Target, bacterial phosphoribosyl-AMP cyclohydrolase: MDEQRDTTDRFLPRFDAAGLVTAIVVDADTQALLMVAHMNADAIEATRATGQAHFWSRSRSALWRKGETSGNGLTLVEMRVDCDQDALLLRVKPAGPACHTGRRSCFYRRVEADGGLTFLADDAQG

Starting minibinder, 81 residues: GPLEPYVFPSAAERERSRQEYVRVLERLTAHLEARRRELERQLRSGEARGRERRRLERDLRYALEDLAQYARVDLEELFPQ

A model of the two together, with the target as the first chain:
Amino acid sequence: MDEQRDTTDRFLPRFDAAGLVTAIVVDADTQALLMVAHMNADAIEATRATGQAHFWSRSRSALWRKGETSGNGLTLVEMRVDCDQDALLLRVKPAGPACHTGRRSCFYRRVEADGGLTFLADDAQG
Amino acid sequence: GPLEPYVFPSAAERERSRQEYVRVLERLTAHLEARRRELERQLRSGEARGRERRRLERDLRYALEDLAQYARVDLEELFPQ
Repeated sequence: MDEQRDTTDRFLPRFDAAGLVTAIVVDADTQALLMVAHMNADAIEATRATGQAHFWSRSRSALWRKGETSGNGLTLVEMRVDCDQDALLLRVKPAGPACHTGRRSCFYRRVEADGGLTFLADDAQG
Repeated sequence: GPLEPYVFPSAAERERSRQEYVRVLERLTAHLEARRRELERQLRSGEARGRERRRLERDLRYALEDLAQYARVDLEELFPQ
């Protein structure tokens, strides 16, 4: 298949050696960056089929649906792909906190110049 | 402004999507069952000890948990009328 991924109108994800692409998840309303995870072909298929974000866990070798235990799911509004088709942007409506810590975003700490971490208020996360 | 809510385009499209998701779950369940069986075999063999044995036990616990989770998927919740 000789199509260039950055000029085609076909969805041709470029998976890495482990069969994964990076998935970047943002709140579709606020544009807050919520989390980053990995997806394989099954996770992409499951997400497109359900409209609910699914990811692949390398450590568990298993599909997981975000919020399947907590109820804090991520309803898909739109899936975009980057120019090389090796990363996805999932624009979602979160049902609740996107982070398992109960925070809006998994990006709730700033790395300081001295290497320490500062916790951010909820409205500054993401 | 806010984006439009996500909805299935039609009842026919909802049913096709549901069937596709079921096929994914069935495929993944079969692979995870095979992994579970292999982990049980390795633990029964007695060859793994110490840290390696604890790793196999943890992996088996995860496989059992994930199998149970796949079996509990609520298709009516995921594919509402």

The site combines a helical patch of the target (D42, E45, A46, A49, T50) with a strand and loop surface that includes H54, W56, R60 through R65, and E68. The binder's first helix lies along the helical patch, while its second meets R60, A62, L63 and E68. Every structure and outcome here is computed, and none is measured.

What happens when the binder changes from Y to F at position 62 and Q to R at position 69?

Prediction: The calculation favors this variant, which becomes the current lead. Both positions lie in the second helix. F62 rests against target R60, as tyrosine did. Where Q69 simply touched target E68, R69 forms a salt bridge with it and hydrogen bonds to the L63 backbone. That is a plausible source of the gain, though the paired substitutions cannot be credited separately.

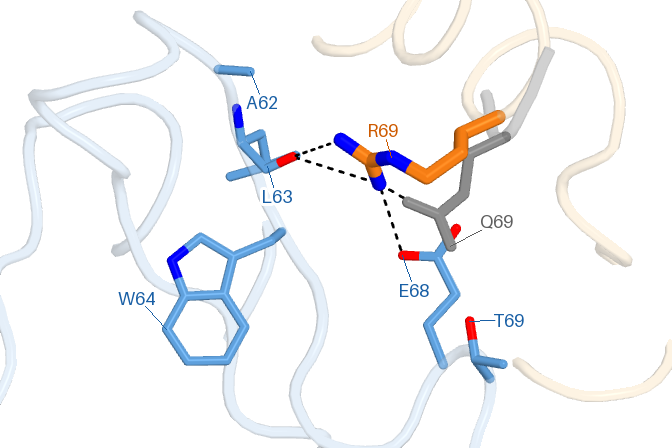
Q to R at position 69 near target L63 and E68, with the old side chain gray, the new one orange and target residues blue. Throughout, dashed lines are the polar contacts of just the one model drawn; a bond that most other predictions lack is treated as absent in the text.

What does F to L at position 8 do?

Prediction: The model finds binding far less likely and cannot place the variant reliably. Binder F8, in the opening loop, only grazes target A49 and T50, so its contacts do not explain the loss. The ring may help organize the binder itself.

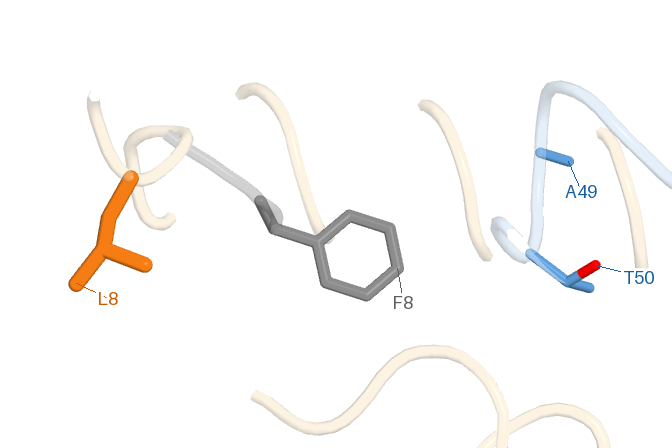
F to L at position 8, overlaid on the lead's pose near target A49 and T50.

How does L to F at position 28 fare?

Prediction: It is strongly disfavored, with no dependable binding arrangement. L28, in the first helix, sits against target D42, W56 and L63, where a rigid ring may be too bulky.

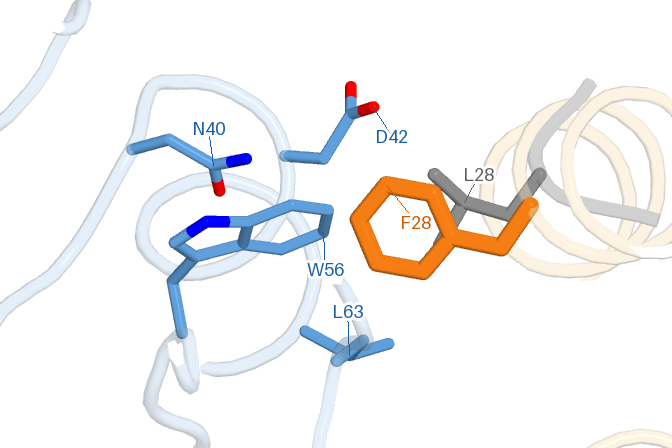
L to F at position 28 beside target D42, W56 and L63.

What about E to D at position 20 with Y to R at position 21?

Prediction: The effect is strongly negative, and the docking becomes uncertain. In the first helix, aspartate retains the negative charge that E20 holds near target E45. Arginine removes a ring that covers target A46, T50 and H54 and hydrogen bonds to H54. Losing that fit seems costly, but neither substitution is tested alone.

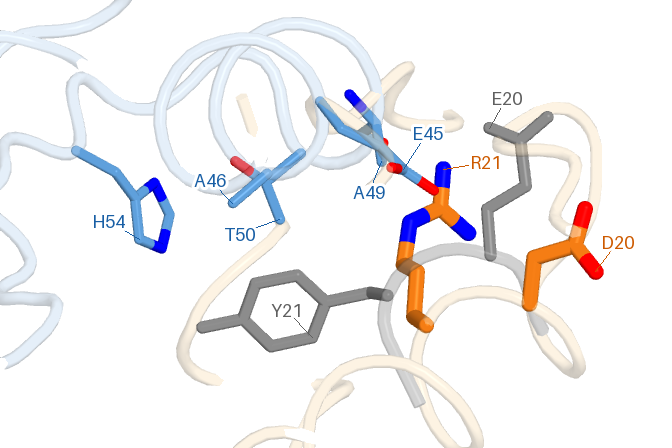
E to D at position 20 and Y to R at position 21, overlaid on the lead's pose near target E45, A46, T50 and H54.

What follows from F to A at position 62?

Prediction: Modelled binding is essentially unchanged, and the lead keeps F62. Alanine hardly reaches target R60, while the binder's opening loop picks up contacts with target Q52 and T75. Either the ring contributes little or these contacts compensate.

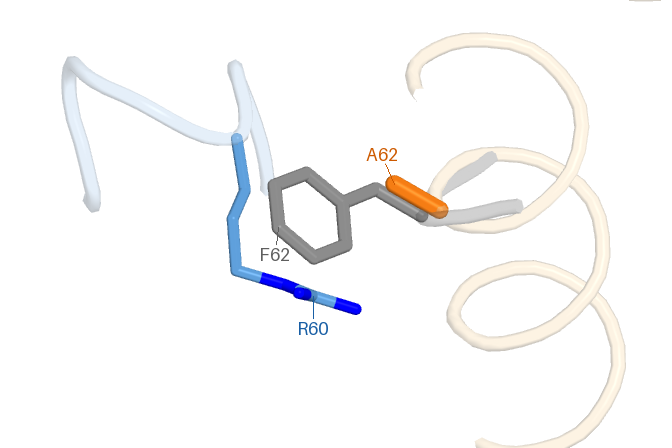
F to A at position 62 beside target R60.

How does the model respond to P to W at position 5?

Prediction: The variant is far inferior by the score and has no trustworthy placement. Binder P5 only brushes target T75, L76 and K93. Tryptophan might crowd them, or the opening loop might need proline's rigidity; the contacts leave this open.

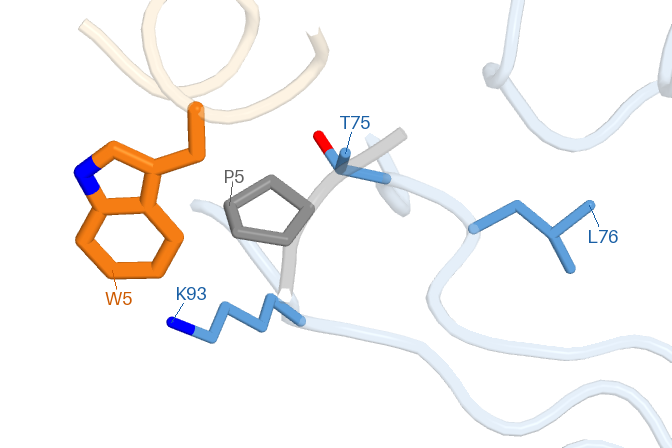
P to W at position 5, overlaid on the lead's pose near target T75, L76 and K93.

What comes of E to V at position 20?

Prediction: Computed binding improves, and V20 joins the lead. Glutamate put a negative charge beside target E45, whereas valine nestles against E45 and A49. Trading repulsion for nonpolar contact probably helps. The binder's tip also gains contacts, G1 with target A95 and L3 with Q52 and G73.

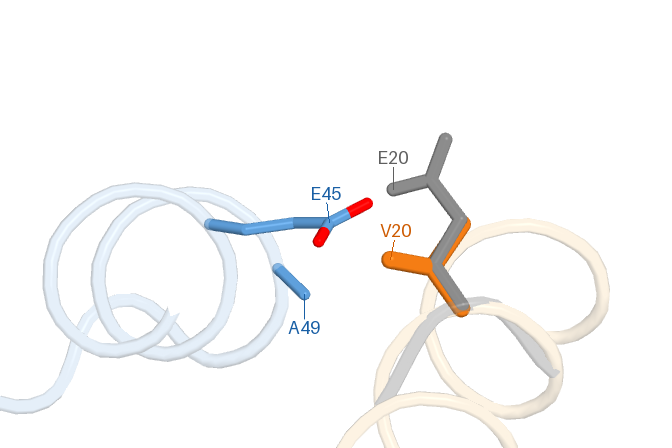
E to V at position 20 beside target E45 and A49.

What is the effect of L to I at position 3?

Prediction: The calculation is about neutral, so L3 stays. Leucine touches target Q52, G73 and A95, while isoleucine retains only Q52. These loop contacts appear to matter little.

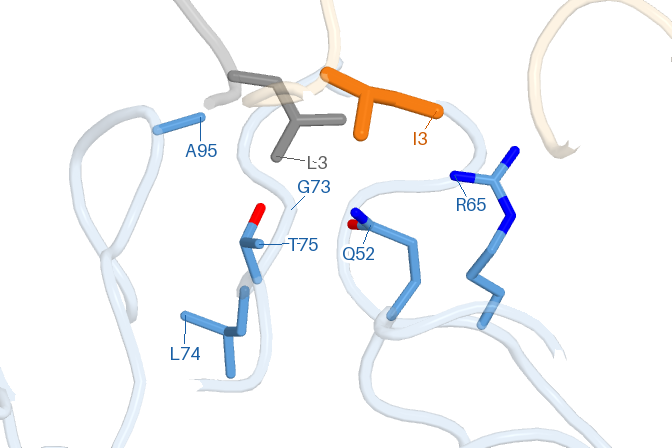
L to I at position 3 near target Q52, G73 and A95.

How does L to F at position 28 fare in the lead that now carries V20?

Prediction: It is disfavored, though this time the complex can be modelled. The ring touches target W56, A62 and L63, giving up leucine's contact with D42. Binder H31, R35 and R69 gain contacts with target W56, S61 and E68 respectively, but binder D66 loses A62. The bulk may shift the helices into a poorer fit.

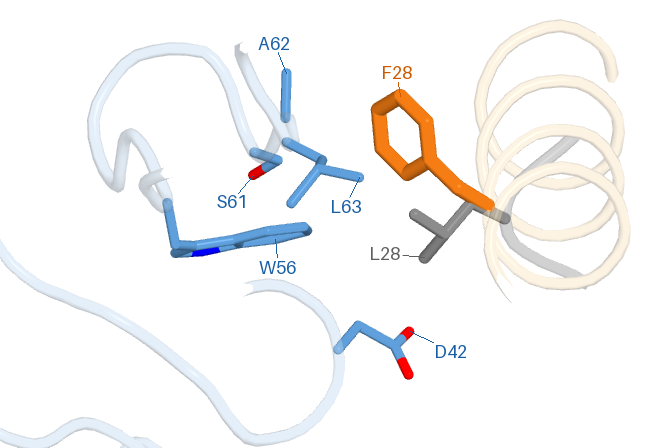
L to F at position 28 among target D42, W56, A62 and L63.

What does S to V at position 17 bring?

Prediction: Expected binding is sharply reduced, with no reliable docking. Binder S17 lies against target A49. Branched valine may be too wide for this close approach, and it also suits a helix only modestly.

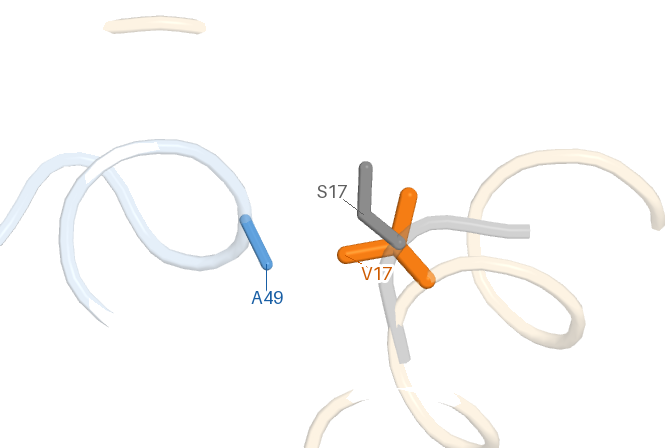
S to V at position 17, facing target A49.

What if D to Q at position 66 accompanies F to I at position 79?

Prediction: The calculation strongly disfavors the pair. In the second helix, neutral Q66 still touches target A62 but forfeits aspartate's salt bridge to R60. In the closing loop, I79 reaches target T50 but not A49, which phenylalanine also covered. Contacts from binder G1 and L3 are lost too. Either substitution could be responsible.

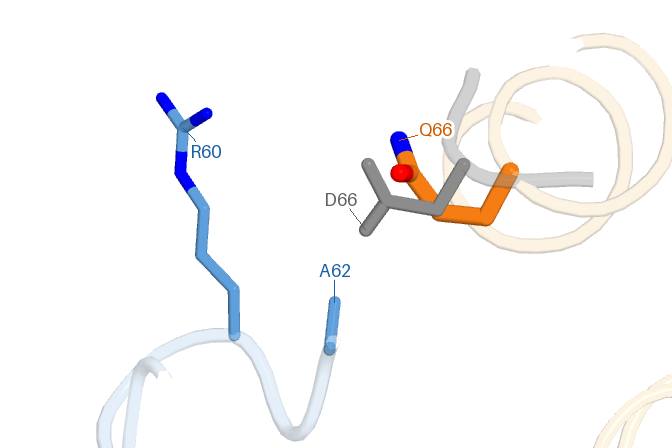
D to Q at position 66 beside target R60 and A62.

Where does L to S at position 28 take the design?

Prediction: This variant is superior by the score and becomes the lead. Serine gives up leucine's contacts with target D42 and W56 and only skims L63. Binder H31, a helical turn away, now lies against W56 and hydrogen bonds to the backbone and side chain of target S61. A smaller residue may let the helix settle into these bonds, consistent with phenylalanine's poor showing. Contacts of the binder's tip with target G73 and A95 disappear.

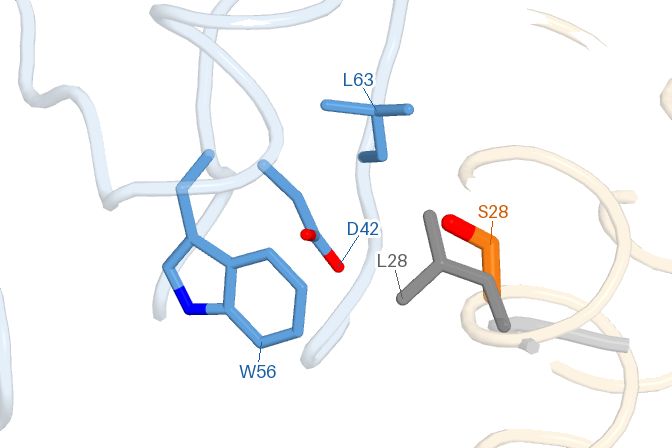
L to S at position 28 near target D42, W56 and L63.

What results from L to F at position 32 with R to E at position 69?

Prediction: The effect is large and negative, leaving the binder's placement unresolved. Phenylalanine enlarges a first-helix residue that touches target A62. Glutamate replaces an arginine that engages target L63, W64 and E68, setting like charges together at E68. Crowding, repulsion or both may be at work.

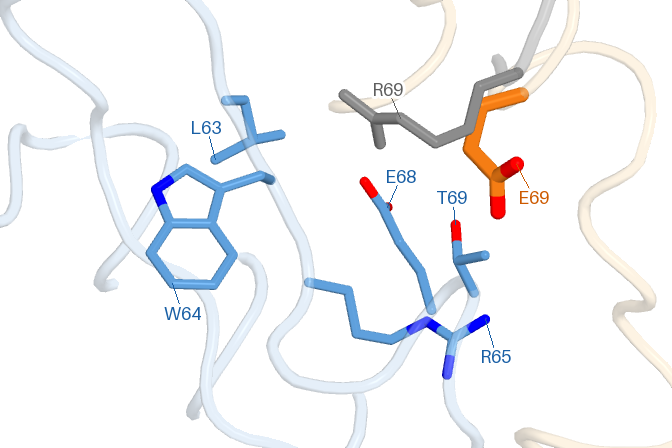
R to E at position 69 near target L63, W64 and E68.

How about V to R at position 24?

Prediction: By the model, this variant is much less likely to bind, and no convincing complex emerges. Binder V24 sits against target D42 and E45. Their charge might seem to invite arginine, but binder R27 already pairs with both, and there may be no room for another long side chain.

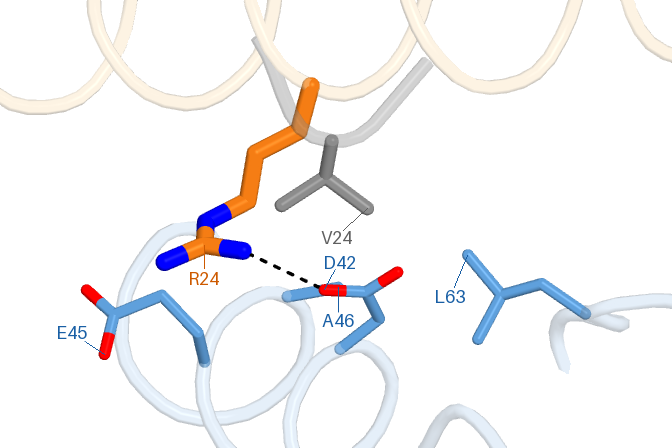
V to R at position 24 beside target D42 and E45.

What happens with R to W at position 69?

Prediction: Modelled binding is reduced. Tryptophan touches target E68 but loses the salt bridge, the hydrogen bond to the L63 backbone and the contact with W64. Binder D66 also ends up near the like charge of E68. This single substitution suggests that arginine's charge and hydrogen bonding matter more than bulk.

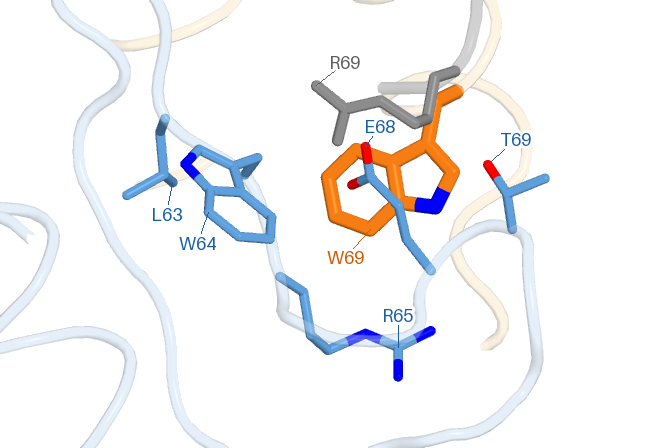
R to W at position 69 near target L63, W64 and E68.

What do L to N at position 3 and F to P at position 62 do together?

Prediction: The variant is inferior by the score. Binder L3 has no stable contact in this lead, whereas N3 hydrogen bonds to target R91, and binder Y6 gains a bond to the target's R48 backbone. P62 still touches target R60, but binder H31 loses its bond to the S61 side chain. Proline may distort the second helix, although its effect is not isolated.

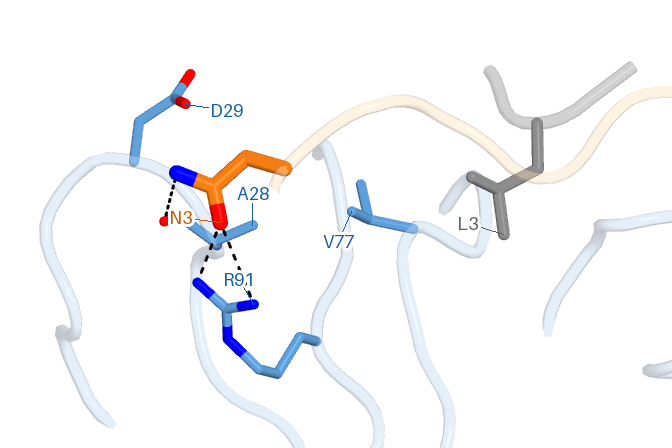
L to N at position 3 near target R91, with the lead overlaid on the variant's pose.

The best design overall carries V20, S28, F62 and R69. It is far superior to the start by the calculation, and its interface is predicted with confidence.

Final sequence: GPLEPYVFPSAAERERSRQVYVRVLERSTAHLEARRRELERQLRSGEARGRERRRLERDLRFALEDLARYARVDLEELFPQ

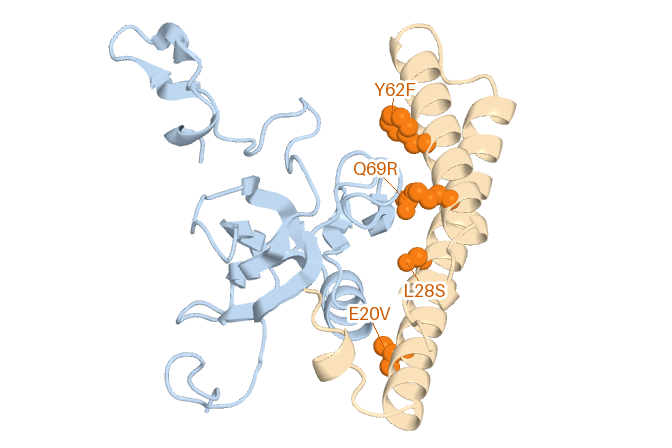
The final complex, with the target pale blue, the binder pale orange and side chains that differ from the start as orange spheres.

Against the target's helical patch, the predictions favor compact binder residues: serine at 17 and valine at 20 and 24, with R27 supplying the charge for target D42 and E45. Binder Y21 and F79 provide aromatic cover around target T50, though both are changed only in paired substitutions. A small residue at 28 is favored, apparently letting binder H31 engage target W56 and S61.

On the second helix, the favored design matches charges, with E65 and D66 facing target R60 and R69 facing target E68, while R69 and Y70 hydrogen bond to the target's L63 backbone. Position 62 tolerates alanine, and the opening loop fares best with P5 and F8 retained. The predictions argue against acidic side chains near target E45 or E68, against valine at 17, arginine at 24 and phenylalanine at 28, and probably against proline within the second helix.